Side-chain edits at the interface of a nanobody and a DUF5618 family protein

The target was a DUF5618 family protein from Bacteroidota.

Target sequence: MKVTKENLADSSLDEAERYLANAREILQTKAGNGVPGYYADAKYVKMACNTAWNGVLVALDSKIPLPSRGNRKTVDFYKQYLTTKSRKVLNDFISAYNYLHLFSGYDGDVNRKTAQTGLELAESILDWCRRN

Starting nanobody, numbered sequentially along the chain: EVQLVESGGGLVQPGGSLRLSCAASGRTSSINYMAWYRQAPGKGRELVAGILSDGLTNYADSVKGRFTISRDNAKNTLYLQMNSLRPEDTAVYYCAALDLNSDTNVYGLGDGDYYWGQGTLVTVSS

Predicted complex (target, then binder):
Amino acid sequence: MKVTKENLADSSLDEAERYLANAREILQTKAGNGVPGYYADAKYVKMACNTAWNGVLVALDSKIPLPSRGNRKTVDFYKQYLTTKSRKVLNDFISAYNYLHLFSGYDGDVNRKTAQTGLELAESILDWCRRN
Amino acid sequence: EVQLVESGGGLVQPGGSLRLSCAASGRTSSINYMAWYRQAPGKGRELVAGILSDGLTNYADSVKGRFTISRDNAKNTLYLQMNSLRPEDTAVYYCAALDLNSDTNVYGLGDGDYYWGQGTLVTVSS
Repeated sequence: MKVTKENLADSSLDEAERYLANAREILQTKAGNGVPGYYADAKYVKMACNTAWNGVLVALDSKIPLPSRGNRKTVDFYKQYLTTKSRKVLNDFISAYNYLHLFSGYDGDVNRKTAQTGLELAESILDWCRRN
Repeated sequence: EVQLVESGGGLVQPGGSLRLSCAASGRTSSINYMAWYRQAPGKGRELVAGILSDGLTNYADSVKGRFTISRDNAKNTLYLQMNSLRPEDTAVYYCAALDLNSDTNVYGLGDGDYYWGQGTLVTVSS
């Protein structure tokens, strides 16, 4: 079997989509119901949204050249790459960082709209990775 | 190397107002997120409101419509205007800041990635 960059990228994008599916399942089955519009358990909101964030990174890593020796995968690393590719995906990445990684993932914001916004941004980024 | 100093806490009657301030000093140019957290006795620390350097805000639902977060970038000062205060708002309020220009790994945000103030006590009691 010949393994090409395109075949490896598609396999990584399938894995990224599984991360998003797992995040939705955690929110639906484990995060619980708080007051209307809210989850009950921030622990599971954090777990789900960091899982989704990792899915975004898996997808982007399938498209981005490996960093040089000594370079770290930082927010600026991804922003520099995306700046040369698409302003929309750059903005979606910044927003996904804020909603998934910061607000829901780290701060534990249990508002359903916060997590949903982050998941929609993740889907947009994964769609971009598939088309490009 | 960022110092955060809160002020403006105190005792207030229900329905009253307070304005909290947080002065940031040191290497503040890379801070892209500032927030207020609070901790009531016997409870964990919870987000009250956050603001990104581009002005995007996030509020806990329990304070929406009553509290307003704002930031003066020229003075590196974060504010929390608290109106219609309730006894359940009683807590120590902490200012927090996140410096994204430090060597932060996108996989590894933790409590140690934030700078924290010492807190200011807000008591809402008749």

All structures and outcomes described here were computed, and none was measured in an assay.

The first variant carried Y114F in CDR3 of the nanobody, where the tyrosine had rested against target Y106. It was predicted to bind more tightly than the starting design and became the parent, the design on which further edits were made. F114 kept the contact with target Y106, while binder L98, L100 and V106 gained contacts with target Y97, V75 and K73, respectively. The ring therefore seemed sufficient here, and losing the hydroxyl may have helped the loop settle against the target.

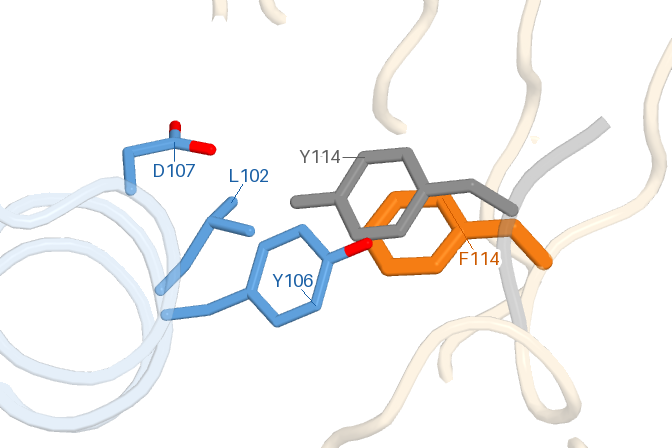
Y114F is shown beside target L102, Y106 and D107, with the old side chain in gray, the new one in orange and target residues in blue. Each close-up shows one of several predicted models, with close polar atoms joined by dashes; only those that persist from model to model count as bonds in the text.

The edit F114V replaced that same ring, which lay against target Y106, with a short branched side chain. Predicted binding was far weaker, and the parent was retained. The variant could not be placed reliably on the target, so no new contacts could be assigned. Since both tyrosine and phenylalanine had supported an interface, valine probably lacked the reach or the flat surface needed at this position.

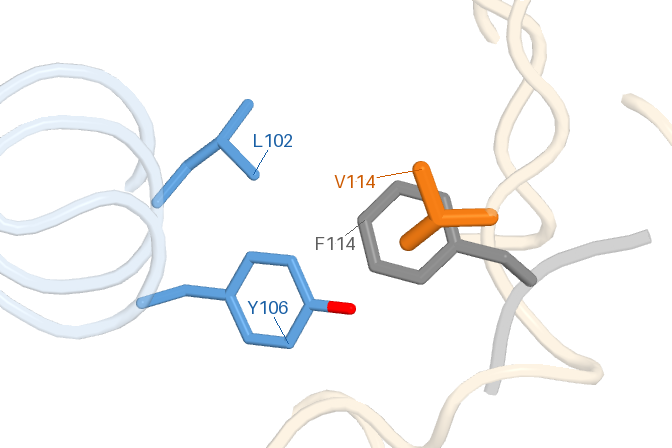
F114V is shown with target L102 and Y106.

N58K in CDR2 was combined with L109N in CDR3. In the parent, N58 had touched target F103, and L109 had sat among target H101, L102 and Y106. This variant was predicted to bind much more weakly and was set aside. It gave no dependable model of the complex. A polar amide may have been costly in the leucine's largely nonpolar surroundings, or the long, charged lysine may have fitted poorly, but the two effects could not be separated.

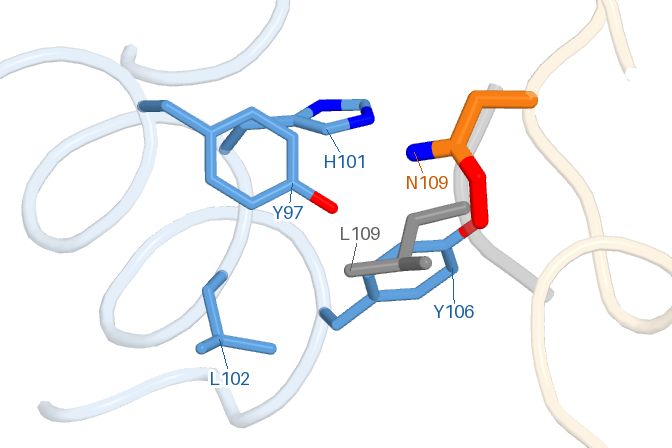
L109N is shown among target Y97, H101, L102 and Y106.

D111I changed a CDR3 aspartate that had formed a hydrogen bond with target Y106. Predicted binding was essentially unchanged, and the edit was not carried forward. The isoleucine only grazed target Y106, and binder L98 lost its contact with target Y97. The hydrogen bond apparently contributed little overall, as is common when water can satisfy the same polar groups.

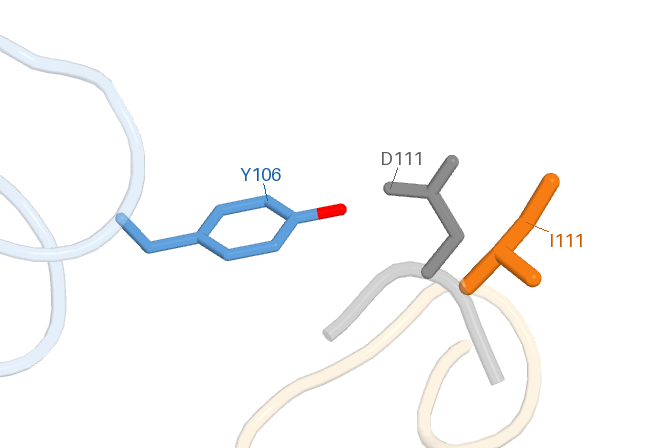
D111I is shown next to target Y106.

In CDR1, Y33W replaced a tyrosine that had lain against target L102 and F103 and made a hydrogen bond to target D107. The variant was predicted to bind far more weakly, so Y33 stayed. No trustworthy bound arrangement emerged. Tryptophan is larger than tyrosine and holds its hydrogen-bond donor in a different place, so it may have been unable to fit the nonpolar patch while also reaching the carboxylate.

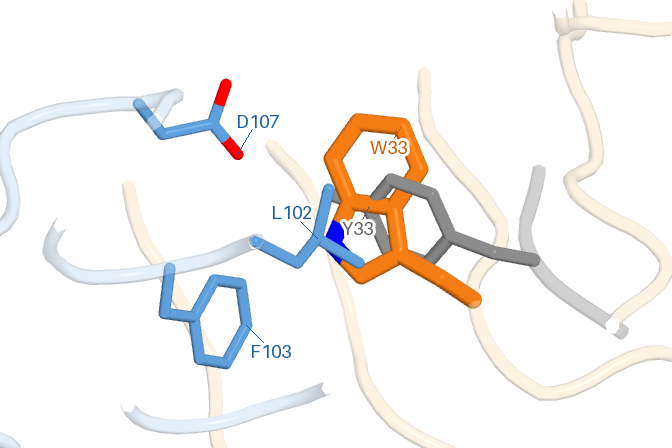
Y33W is shown with target L102, F103 and D107.

Two CDR3 edits, S102T and L109W, were then made together. The serine had made only marginal contact with target T74, whereas the leucine had engaged target H101, L102 and Y106. Much weaker binding was predicted for the pair, and neither edit was kept. T102 remained at the fringe of target T74, and W109 touched target H101 and Y106 but no longer L102. A poor fit of the bulky indole was a plausible cause, although an effect of the threonine on the loop could not be excluded.

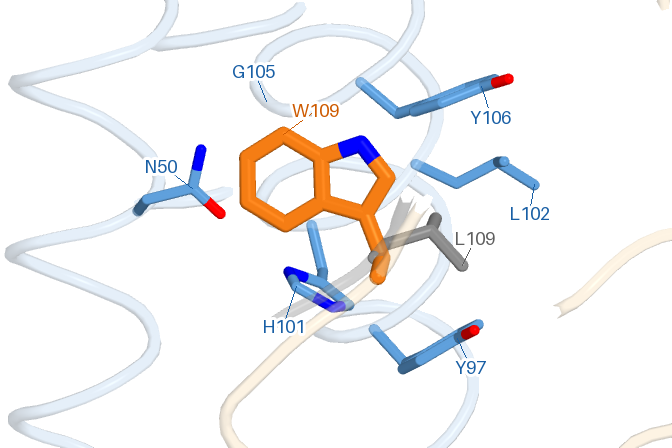
L109W is shown with nearby target residues, including Y97, H101, L102 and Y106.

Y33F removed just the hydroxyl from the CDR1 tyrosine, which had bonded to target D107 while its ring met target L102 and F103. This variant was predicted to bind more weakly than the parent and was dropped. The phenylalanine preserved both ring contacts but could not form the hydrogen bond. Unlike the hydroxyl at binder position 114, this one had a charged partner and appeared to be a working part of the interface.

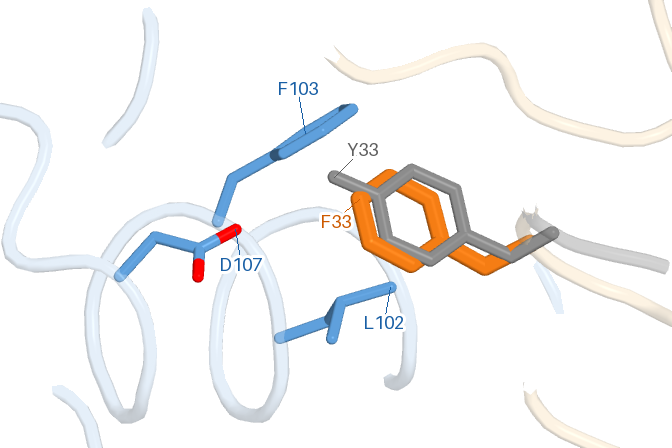
Y33F is shown beside target L102, F103 and D107.

L98Y put an aromatic ring in place of a CDR3 leucine that had contacted target Y97. The prediction was for weaker binding, and the leucine was retained. The new tyrosine still touched target Y97, so the contacts did not explain the loss. Its larger, more rigid side chain may have been harder to accommodate.

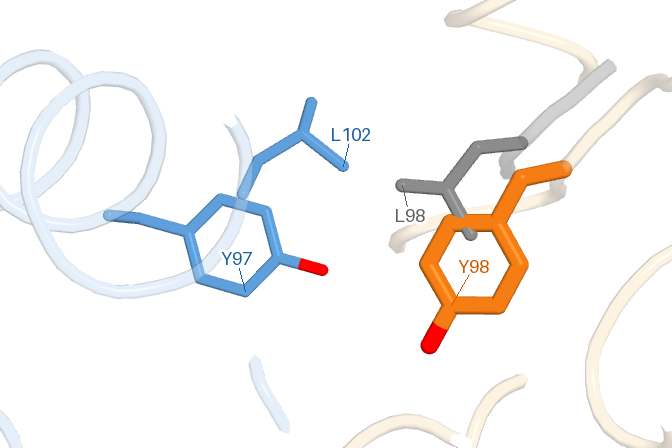
L98Y is shown with target Y97 and L102.

G108R and D111E were introduced together in CDR3. The glycine had only brushed target H101, and the aspartate had been hydrogen-bonded to target Y106. The variant was predicted to bind more tightly, and both edits passed into the parent. Neither new side chain made much direct contact, with R108 just reaching target H101 and E111 just reaching target Y106, without the former hydrogen bond. Elsewhere, binder N58 gained a hydrogen bond to target D107, and binder T104 and V106 gained packing against target V75 and W53, respectively. The benefit may thus have come indirectly through the shape of the loop, and it could not be assigned to either edit alone.

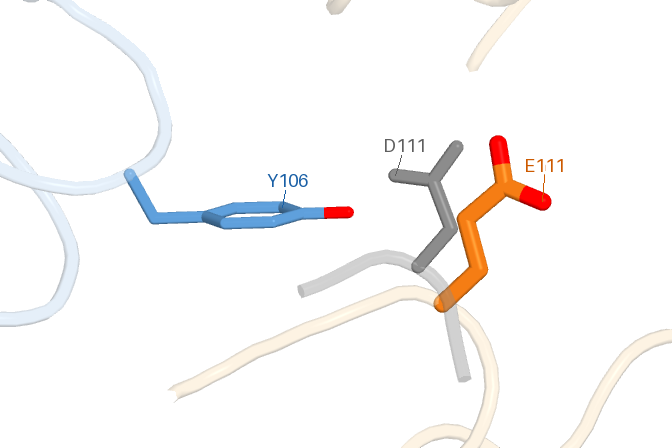
D111E is shown next to target Y106.

Y107Q altered a CDR3 tyrosine that had leaned on target L57 and formed a hydrogen bond with target D61. The variant was predicted to bind about as tightly as the parent, which was left in place. Glutamine kept the contact with target L57 and made hydrogen bonds to target N54 and, through its backbone, target H101. Binder L52 gained a contact with target Y99, while binder Y37 and V106 lost their packing against target Y106 and W53. One set of interactions seemed to have been traded for another of similar value.

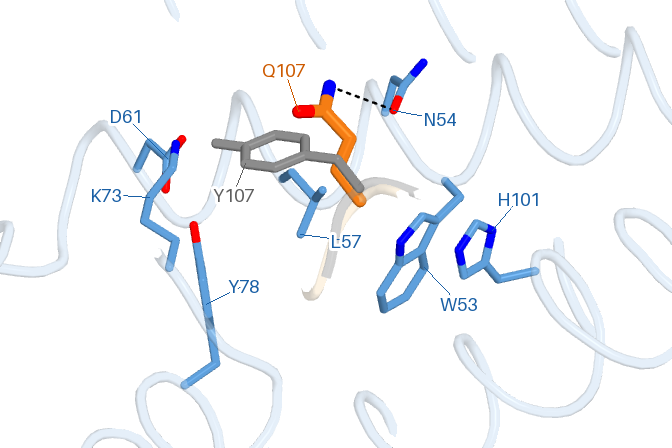
Y107Q is shown with surrounding target residues, including N54, L57, D61 and H101.

Y33G in CDR1 was paired with L56D in CDR2. Y33 had contacted target L102, F103 and D107, and L56 had lain against target Y99 and F103. Predicted binding fell sharply, and the variant was discarded. The nanobody shifted on the target, leaving G33 with scant contact to target N98 and L102, and D56 with little to target Y99. Binder Y37, L47 and N58 all lost interactions with target D107. Instead, Y37 bonded to the backbone of target L102, L47 met target F103, and binder L52 reached target S95. Removing a ring and placing a charge beside aromatic residues probably undermined the same nonpolar patch, though the share of each edit was unknown.

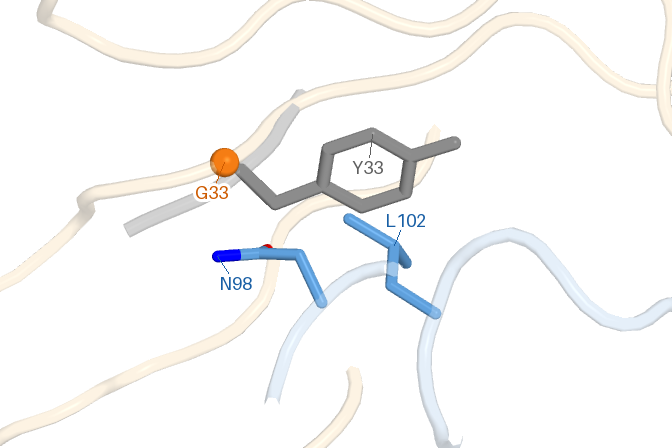
Y33G is shown near target N98 and L102, with the parent superimposed on the variant's pose.

L100W and L109Y exchanged two CDR3 leucines for aromatic residues. L100 had touched target V75 and Y97, and L109 had touched target H101, L102 and Y106. With both edits the nanobody was predicted to bind far more weakly, and the parent stood. The modelled complex was too uncertain for its contacts to be read. Crowding was a reasonable explanation, but it could have arisen at either position or at both.

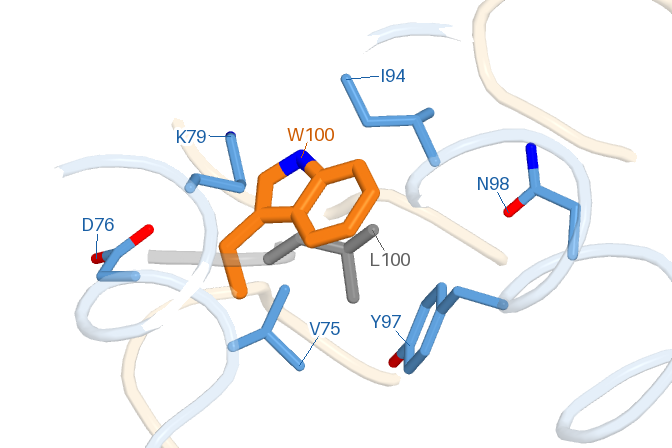
L100W is shown with target V75, D76, K79, I94, Y97 and N98.

N58F replaced the CDR2 asparagine, which by now both touched target F103 and donated a hydrogen bond to target D107. Binding was predicted to be weaker, and the edit was not adopted. F58 still met target F103 but made no hydrogen bond. Binder D61 gained a contact with target Y38, whereas binder L56 lost target F103 and binder T104 lost both its backbone bond and its packing with target V75. A small polar residue seemed better suited to this boundary between an aromatic ring and an acid.

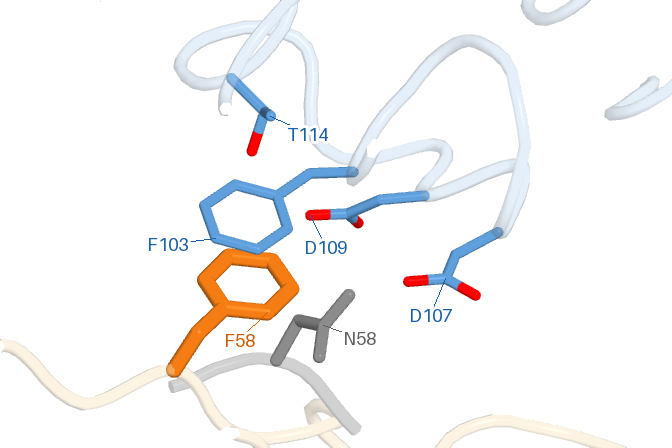
N58F is shown with target F103, D107, D109 and T114.

L109P placed a proline in CDR3 where the leucine had nestled against target H101, L102 and Y106. The variant was predicted to bind much more weakly and was not kept. Proline still reached target H101 and Y106 but missed L102. Binder L52 and D54 gained interactions with target Y99, as did binder N58 with target D109. However, binder Y37 and V106 lost packing against target Y106 and W53, and binder Y107 lost its hydrogen bond to target D61. Because proline restricts the backbone and lacks an amide hydrogen, it may have distorted the loop.

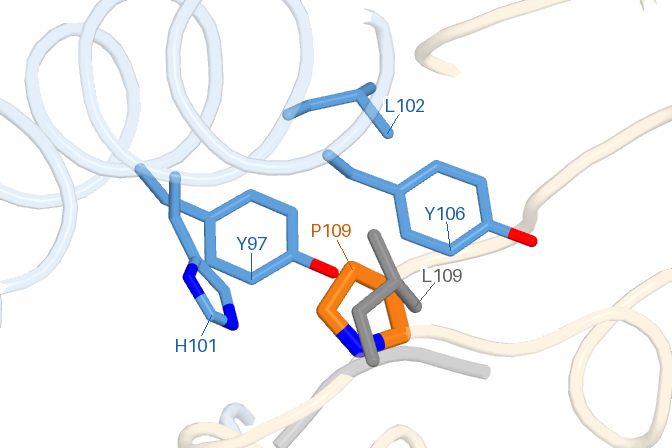
L109P is shown among target Y97, H101, L102 and Y106.

L109V shortened the same leucine, the neighbour of target H101, L102 and Y106, by one carbon. Predicted binding hardly moved, and the parent kept its leucine. Valine preserved all three contacts. The changes elsewhere matched those seen with proline, except that binder V106 stayed packed against target W53, so the shared changes were unlikely to explain the proline result. A modest aliphatic side chain without proline's backbone constraint appeared to be enough here.

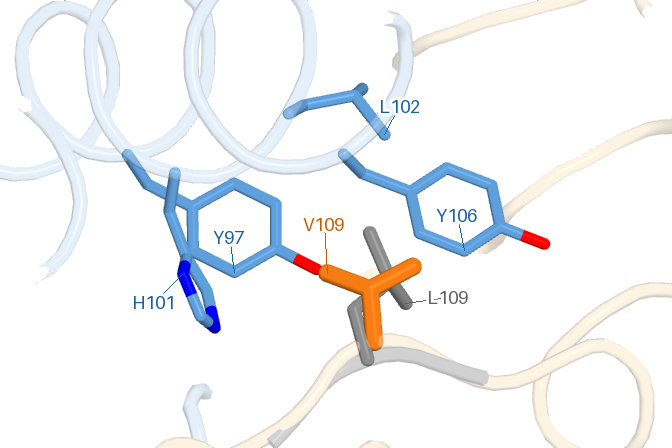
L109V is shown among target Y97, H101, L102 and Y106.

T104V swapped a hydroxyl for a methyl group in a CDR3 residue that had rested on target V75 and shared a backbone-to-backbone hydrogen bond with it. Tighter binding was predicted, and the variant became the parent. V104 kept both interactions. Binder N58 gained a contact with target D109, while binder V106 and L109 lost packing against target W53 and H101. These shifts did not clearly account for the gain, but valine, with nearly the shape of threonine, probably offered a better nonpolar match to target V75.

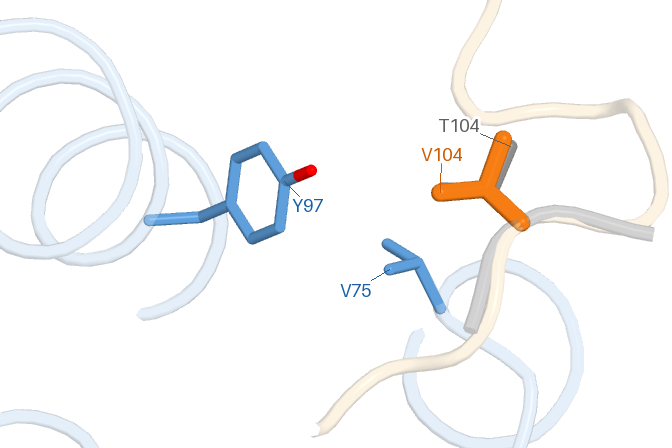
T104V is shown with target V75 and Y97.

This variant ranked best in the series. It carried T104V, G108R, D111E and Y114F, had a confidently modelled interface, and was predicted to bind far more tightly than the starting nanobody.

Final sequence: EVQLVESGGGLVQPGGSLRLSCAASGRTSSINYMAWYRQAPGKGRELVAGILSDGLTNYADSVKGRFTISRDNAKNTLYLQMNSLRPEDTAVYYCAALDLNSDVNVYRLGEGDFYWGQGTLVTVSS

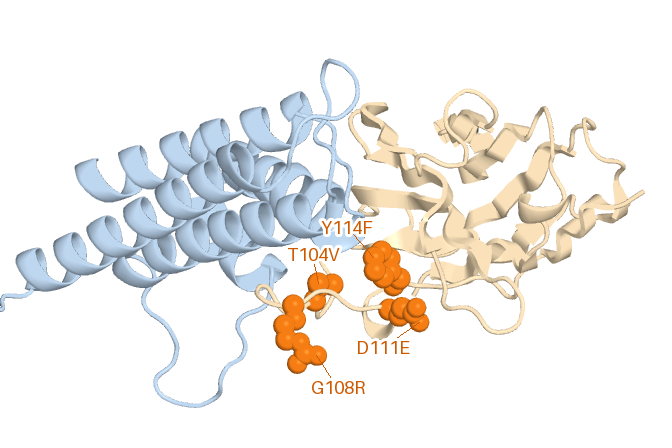
The whole final complex is shown with the target in pale blue, the nanobody in pale orange and the side chains that differ from the start as orange spheres.

Taken together, the predictions favored a binder that covered the target's nonpolar helical surface at Y99, L102, F103 and Y106 while supplying hydrogen bonds to target D107. Tyrosine at binder position 33 did both and outranked phenylalanine and tryptophan. Binder N58 and framework Y37 bonded to the same acid, and asparagine was preferred to phenylalanine at position 58. Binder L52 and L56 covered target Y99 and F103, although neither was edited alone. Against target Y106, binder position 114 did best with an aromatic ring lacking a hydroxyl.

Elsewhere in CDR3, the predictions favored aliphatic side chains of moderate size: leucine at 98, valine at 104 and leucine or valine at 109. Binder L100 and V106 joined V104 around target V75, with backbone hydrogen bonds from V104 and V106 helping to hold the loop. Position 107 accepted tyrosine or glutamine, and position 111 did not need its hydrogen bond, while R108 and E111 were supported only as a pair. The predictions argued against removing the ring at 114, removing the hydroxyl or enlarging the ring at 33, and placing proline at 109. Less certainly, since the edits came in pairs, they also disfavored bulky aromatics at 100 and 109, a polar residue at 109, and charges at 56 and 58.